Interviewer: The target is a putative quinol monooxygenase from Acetobacteraceae: MSRIALIVTFEVRPGCHAALLDLMRRHAAACLADEPGLERFDVLEAMDAAGRPDPLRLMLYEVFRDQAAREAHWAKPRHEATKAAFAPLIEGRSSQLCRLGPD

The starting nanobody, numbered sequentially along its chain, is: QVQLVETGGGLVQPGGSLRLSCTASGFTSIALYSTWYRQAPGKQRELVAVIVDYVGITNYTDSVRGRFTISRDNTKNMVYLQMNSLKPEDTAVYYCNVFGSPSWGQGTQVTVSS

Folding the sequences together gives this model.
Amino acid sequence: MSRIALIVTFEVRPGCHAALLDLMRRHAAACLADEPGLERFDVLEAMDAAGRPDPLRLMLYEVFRDQAAREAHWAKPRHEATKAAFAPLIEGRSSQLCRLGPD
Amino acid sequence: QVQLVETGGGLVQPGGSLRLSCTASGFTSIALYSTWYRQAPGKQRELVAVIVDYVGITNYTDSVRGRFTISRDNTKNMVYLQMNSLKPEDTAVYYCNVFGSPSWGQGTQVTVSS
């Protein structure tokens, strides 16, 4: 079975970076604790060449064992609630679903 | 273990108001966000409102926007839902939930009937 990756990029509303970061870190931890098919959920702070944070960008790197795990993740009430919670903290969002790793 | 207790439901006429309360216990840290859901008979539970605790940013489902207000008292660890201009379609059992909790309370019944 091919693993599936999801790469999410947020355009962060000015002044909301700390709140979004904390929300996404807690969300990632909760997901990893109770979703055995979720193998990885990294919350990535963008930075410049000097290693200083870019407060206007945040990214996620999520890896699922298979398609069923991805669908189970998206069906959880926590997923809908988290999306509603972060919507006011961002000015935009994009995502890319990818096949990851060899079978 | 998180325990959730919802209160404040009741029977009201259309156009009336109710204030729901949620007490959460068993936390070792302050919740990042809190939510209200509702479930009408024969329907799926739906998200109603969310508040991001520290910044106070809120969001609502379209059917309640402008009529309902979610708020939080961090000193009492209480979450509220002020429900104004109530309509018969708001009739449901209302549940609160806090960040990451798999637990649900018993809910509180809201009935809007003429």
């Amino acid at each position: 079975m091919s693993r599936i990756a999801l790469i999410v990029t947020f355009e962060v509303r000015p002044g909301c970076h700390a709140a979004l970061l904390d929300l996404m870190r807690r969300h990632a931890a909760a997901c990893l604790a109770d979703e055995p098919g979720l193998e990885r959920f990294d919350v990535l702070e963008a930075m410049d060449a000097a290693g200083r944070p870019d407060p206007l960008r945040l990214m996620l790197y999520e890896v699922f064992r298979d398609q069923a795990a991805r669908e189970a993740h998206w069906a959880k009430p926590r997923h809908e609630a988290t999306k509603a919670a972060f919507a006011p903290l961002i000015e935009g969002r994009s995502s890319q679903l990818c096949r990851l790793g060899p079978d | 273990q998180v325990q959730l207790v919802e209160t404040g439901g009741g029977l009201v006429q259309p156009g009336g108001s109710l204030r729901l309360s949620c007490t959460a216990s068993g936390f070792t840290s302050i919740a990042l966000y809190s939510t209200w859901y509702r479930q009408a008979p024969g329907k799926q539970r739906e998200l109603v409102a969310v508040i991001v605790d520290y910044v106070g940013i809120t969001n609502y489902t379209d059917s309640v926007r402008g009529r309902f207000t979610i708020s939080r008292d961090n000193t009492k660890n209480m979450v509220y839902l002020q429900m104004n201009s109530l309509k018969p379609e708001d009739t449901a059992v209302y549940y609160c939930n806090v960040f990451g909790s798999p637990s649900w309370g018993q809910g509180t019944q809201v009935t809007v009937s003429s």

Designer: All structures here, and all judgments of whether a change strengthens, weakens or maintains binding, are computed rather than measured.

Interviewer: The first variant changes the nanobody's V to L at position 50, in CDR2, and G to Y at position 100, in CDR3. What happens?

Designer: The starting design has no reliable placement on the target, so neither old residue has contacts I can name. The variant is predicted to bind worse. It also lacks a trustworthy pose, which leaves the decline unexplained, and the starting design remains the baseline.

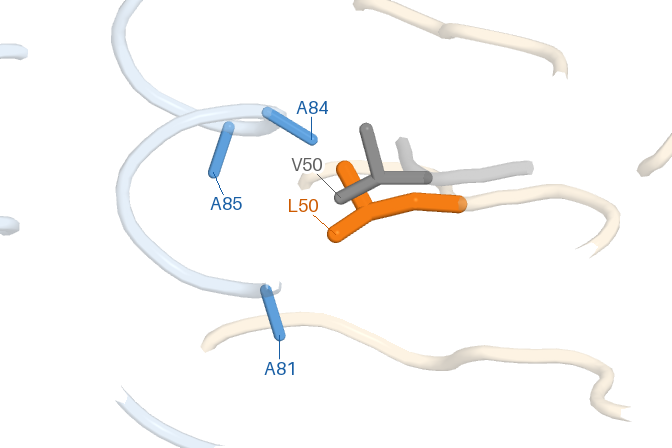
V to L at position 50 is shown with target A81, A84 and A85, with the old side chain gray, the new one orange and target residues blue. Each close-up shows one of several predicted models, with close polar atoms joined by dashes; some don't hold up in repeat predictions, and the text doesn't count them.

Interviewer: What about L to P at position 32, in CDR1?

Designer: L32 likewise has no dependable contacts. With proline, predicted affinity rises, and this becomes the baseline. The nanobody now takes a defined position, with P32 resting against target L23 and R26 on a helix. Proline restricts the backbone, so it may hold CDR1 in a shape that suits this surface.

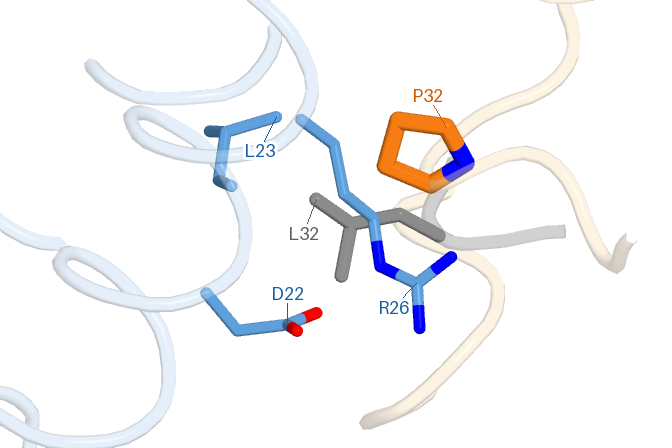
L to P at position 32 is shown with target D22, L23 and R26.

Interviewer: Next come Y to G at position 33, in CDR1, and V to M at position 50. What do the old residues touch?

Designer: Y33 packs against target L23, A81, T82 and A85, and hydrogen-bonds to T82 and to the backbones of R78 and T82. V50 lies against target A84 and A85. The variant is predicted to bind far worse and loses its defined pose. Glycine removes the ring and hydroxyl, while methionine may crowd the alanines, but their effects cannot be separated.

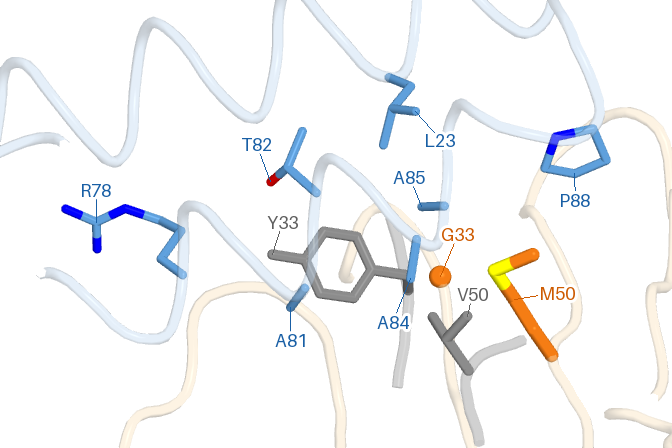
Y to G at position 33 and V to M at position 50 are shown with target L23, R78, A81, T82, A84, A85 and P88.

Interviewer: And Y to T at position 33 with V to W at position 50?

Designer: Starting from those same contacts, predicted affinity falls sharply, and again no convincing pose emerges. Threonine has a hydroxyl but probably lacks the reach to replace tyrosine, and tryptophan may be too bulky for valine's space. Either could be responsible, and the baseline keeps Y33 and V50.

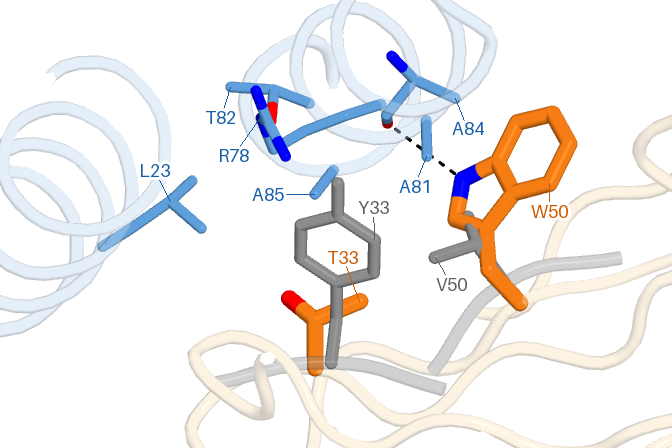
Y to T at position 33 and V to W at position 50 are shown with target L23, R78, A81, T82, A84 and A85.

Interviewer: How about Y to S at position 54, in CDR2, with P to D at position 102, in CDR3?

Designer: Y54 only grazes target D22, and P102 has no lasting contact. The pair is predicted to bind better, and both substitutions carry forward. S54 brushes target A19, while D102 forms a salt bridge with target K76, although it also sits near the like charge of target D34. The bridge plausibly outweighs that repulsion, but the serine may contribute too.

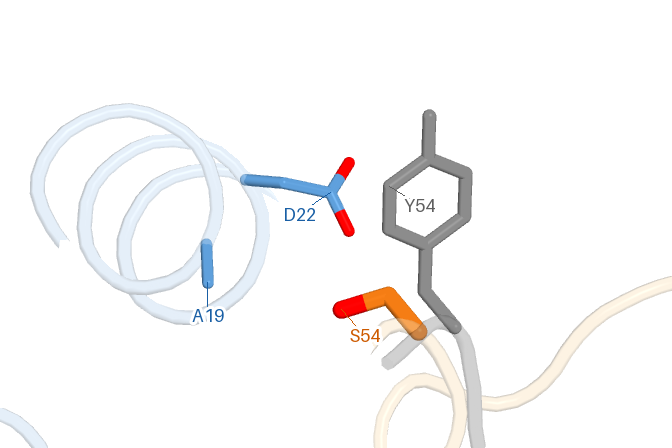
Y to S at position 54 is shown with target A19 and D22.

Interviewer: What does V to F at position 50 do by itself?

Designer: It replaces the valine against target A84 and A85, and predicted affinity falls steeply. The nanobody no longer has a credible placement. Because this substitution stands alone, it points directly at position 50: alanines let a helix come very close, probably leaving no room for a ring.

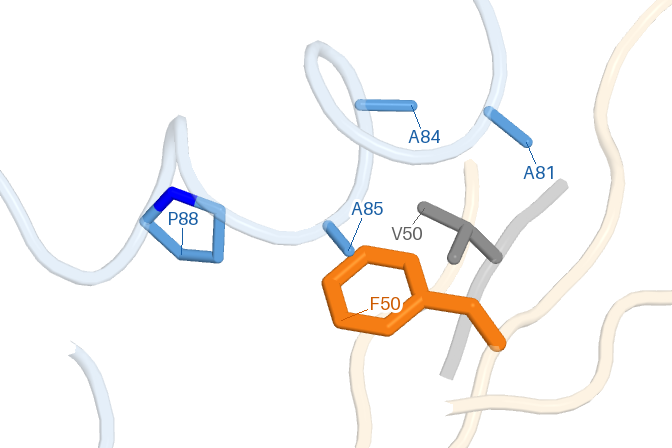
V to F at position 50 is shown with target A81, A84, A85 and P88.

Interviewer: Then V to I at position 50, together with D to Y at position 102?

Designer: V50 covers the two alanines, and D102 pairs with target K76. This variant is predicted to bind much worse. I50 still meets A84 and A85, and Y102 leans on target D34, but the salt bridge is gone, as is the hydrogen bond from the nanobody's Y33 to the target T82 backbone. The lost charge pair, a nudge from the larger isoleucine, or both could explain it.

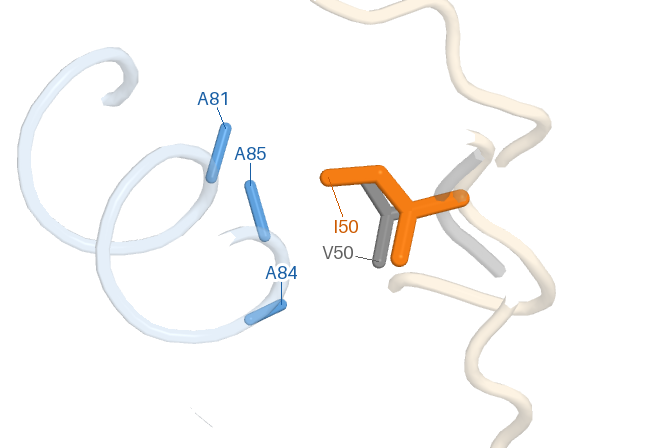
V to I at position 50 is shown with target A81, A84 and A85.

Interviewer: What happens with Y to D at position 33 alone?

Designer: Y33 spans target L23 and the helix carrying A81, T82 and A85. Without it, predicted affinity falls a long way. D33 makes a salt bridge with target R26 but lies close to the negative D22. The nanobody's P32 loses target L23, while its F99 gains A81. A new charge pair apparently cannot repay the loss of tyrosine's packing and hydrogen bonds.

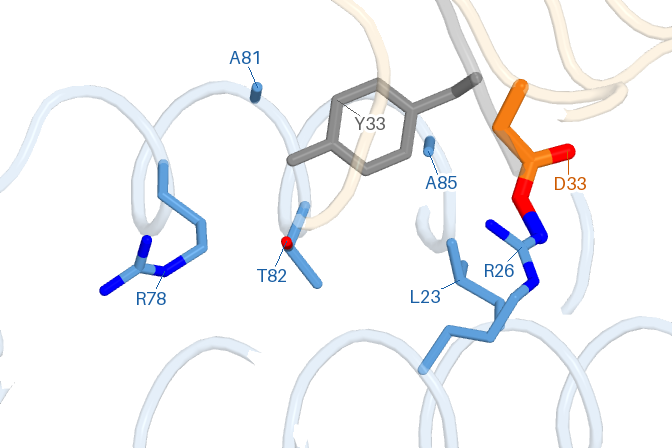
Y to D at position 33 is shown with target L23, R26, R78, A81, T82 and A85.

Interviewer: And T to Y at position 58, in CDR2?

Designer: T58 makes only glancing contact with target P88. The variant is predicted to bind far worse, so threonine stays. Y58 touches P88 just as lightly, and the contacts do not explain the drop.

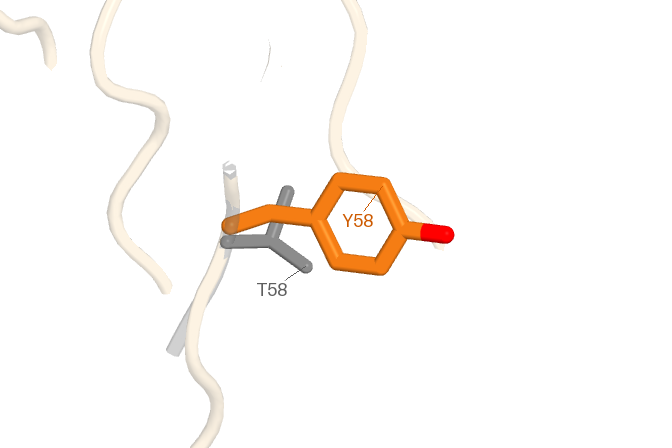
T to Y at position 58 is shown, with no target residue near enough to draw.

Interviewer: In CDR3, what about F to E at position 99 with G to A at position 100?

Designer: F99 lies across target R26, H27 and A30, and G100 skims target R78. Predicted affinity falls, and neither substitution is kept. A100 now packs against R78, but E99 hardly reaches that arginine and gives up the ring's contacts. Losing that broad surface is a likely cost, though alanine may also constrain the loop.

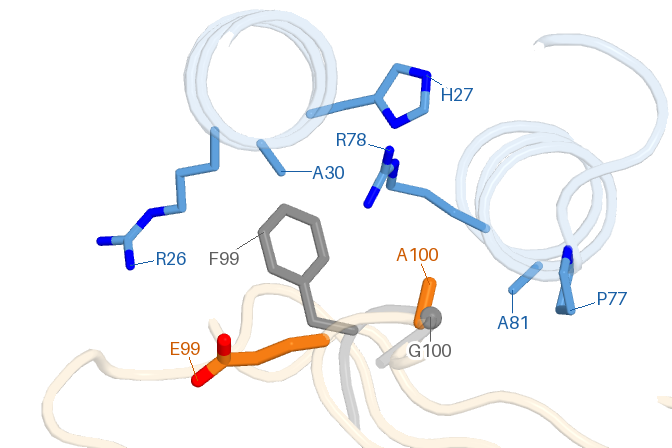
F to E at position 99 and G to A at position 100 are shown with target R26, H27, A30, P77, R78 and A81.

Interviewer: What comes of S to D at the nanobody's position 34, in CDR1?

Designer: S34 has no consistent contact with the target. The variant is predicted to bind better and becomes the baseline. The aspartate makes no steady contact either, so any reason is speculative. It might influence the loop's shape or be drawn from a distance to the target's arginines.

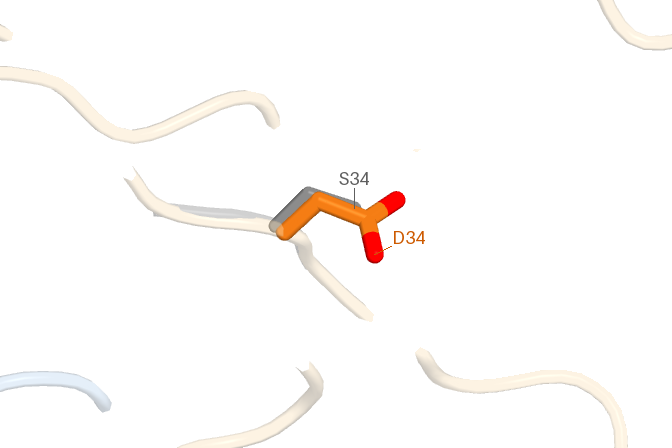
S to D at position 34 is shown, with no target residue near enough to draw.

Interviewer: And S to V at position 54?

Designer: S54 just brushes target A19. With valine, predicted affinity falls. V54 instead grazes target D22 and R26, so a nonpolar group sits beside charged residues with little packing in return. That may be why serine suits this edge better.

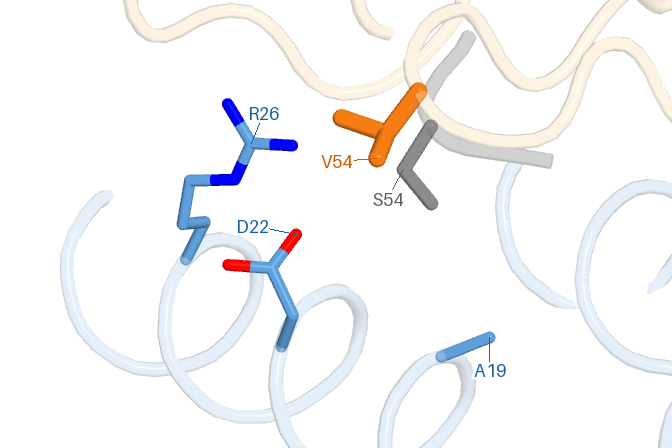
S to V at position 54 is shown with target A19, D22 and R26.

Interviewer: How does T to A at position 35, in CDR1, fare with S to A at position 54?

Designer: The old contacts are both faint, T35 with target A81 and S54 with target A19. The pair is predicted to bind much worse. Neither alanine keeps a steady contact, yet such small losses hardly account for the result. The original side chains may help support their loops, and I cannot say which matters more.

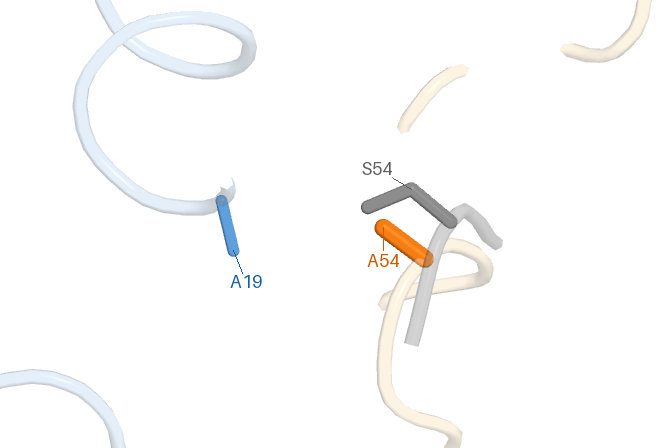
S to A at position 54 is shown with target A19.

Interviewer: What about P to Y at position 32?

Designer: P32 sits against target L23 and R26. Predicted affinity falls heavily. Y32 retains both contacts and adds target D22, but the nanobody's I30 loses its backbone hydrogen bond to R26. Since leucine also fares worse than proline here, loop geometry seems to matter more than a larger contact surface.

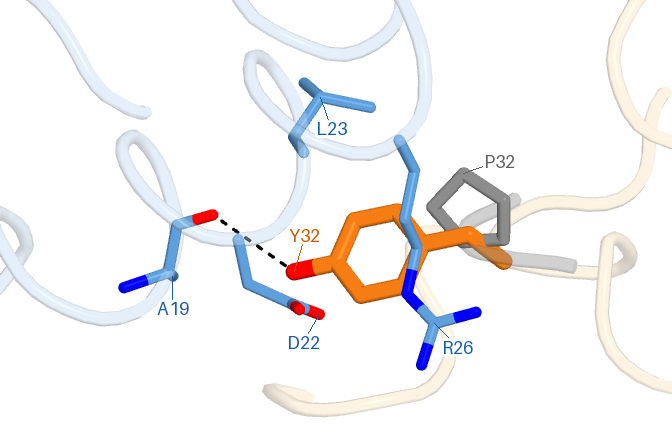
P to Y at position 32 is shown with target A19, D22, L23 and R26.

Interviewer: Now S to G at position 29, in CDR1, and D to N at position 53, in CDR2?

Designer: Neither old residue holds a contact with the target. This variant is predicted to bind better, and both substitutions join the baseline. The new residues make no steady contacts either, so the cause is unclear. Glycine permits more backbone shapes and asparagine removes a negative charge, and either might help indirectly.

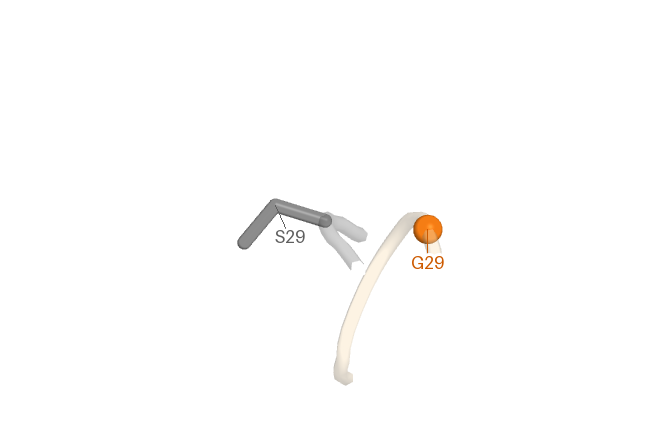
S to G at position 29 is shown with the old binder laid onto the new pose and no target residue near enough to draw.

Interviewer: What does Y to M at position 33 do?

Designer: In this baseline, Y33 packs against target L23, A81, T82 and A85 and hydrogen-bonds to T82, including its backbone. The variant is predicted to bind far worse. M33 keeps only the packing with A81 and T82, although the nanobody's L47 picks up target E80. A nonpolar side chain alone seems insufficient, probably because this spot needs both ring and hydroxyl.

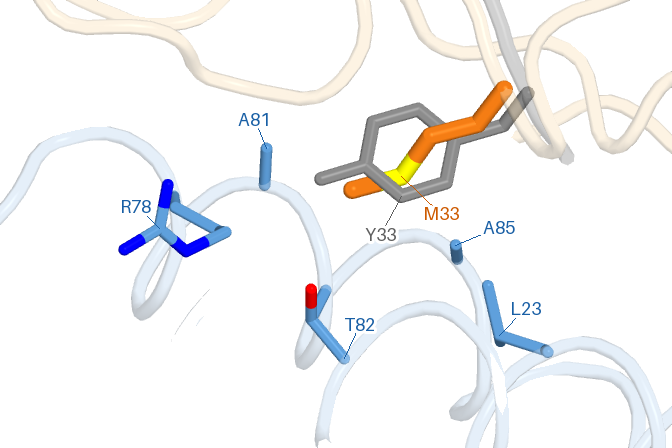
Y to M at position 33 is shown with target L23, R78, A81, T82 and A85.

Interviewer: And G to R at position 100?

Designer: G100 lightly touches target R78 and A81. Predicted affinity falls, so glycine stays. R100 merely skims target A30, and the nanobody's L47 again meets target E80. Repulsion from R78 is possible, but the variants with tyrosine or alanine here also decline, albeit with second substitutions, so the loop may simply favor glycine.

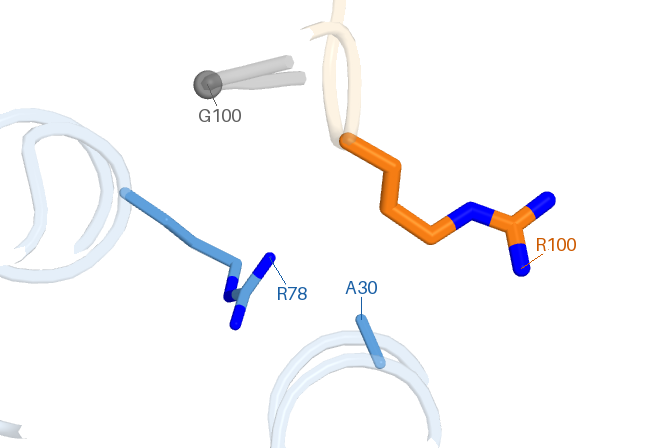
G to R at position 100 is shown with target A30 and R78, with the old binder laid onto the new pose.

Interviewer: Which design comes out best overall?

Designer: It carries G29, P32, D34, N53, S54 and D102, has a confidently modelled interface, and is predicted to bind far better than the start: QVQLVETGGGLVQPGGSLRLSCTASGFTGIAPYDTWYRQAPGKQRELVAVIVNSVGITNYTDSVRGRFTISRDNTKNMVYLQMNSLKPEDTAVYYCNVFGSDSWGQGTQVTVSS

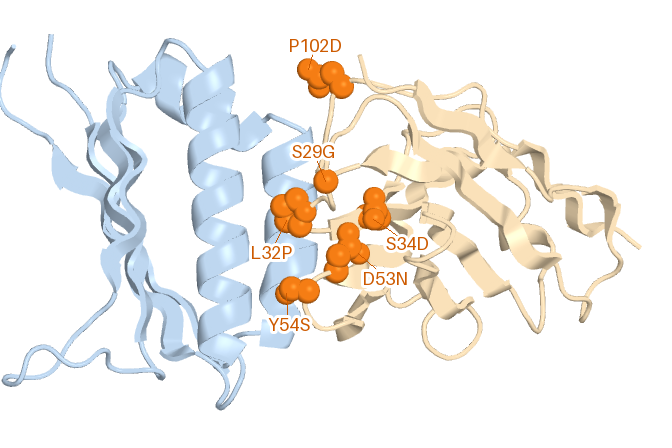
The whole final complex is shown with the target pale blue, the binder pale orange and side chains that differ from the start as orange spheres.

Interviewer: So what does this target want from a binder?

Designer: The predictions favor close packing against its helices, anchored by the nanobody's Y33, whose ring meets target L23, A81, T82 and A85 while it hydrogen-bonds to T82. Around target R26, they favor a rigid proline at 32, a backbone hydrogen bond from I30, and an aromatic F99 that also covers H27 and A30.

In CDR2, modest nonpolar side chains do the packing: V50 on target A84 and A85, V52 on A85, V55 on A19, and I57 on P88 and L89. The nanobody's N59 adds a hydrogen bond to the target A84 backbone. At the edges, the predictions favor serine at 54, threonine at 58, glycine at 100 and aspartate at 34. Aspartate at 102 is also kept, though its salt bridge is not among the final design's main contacts.

They argue against replacing Y33, adding bulk at 32 or 50, or trading broad packing for a lone charge pair.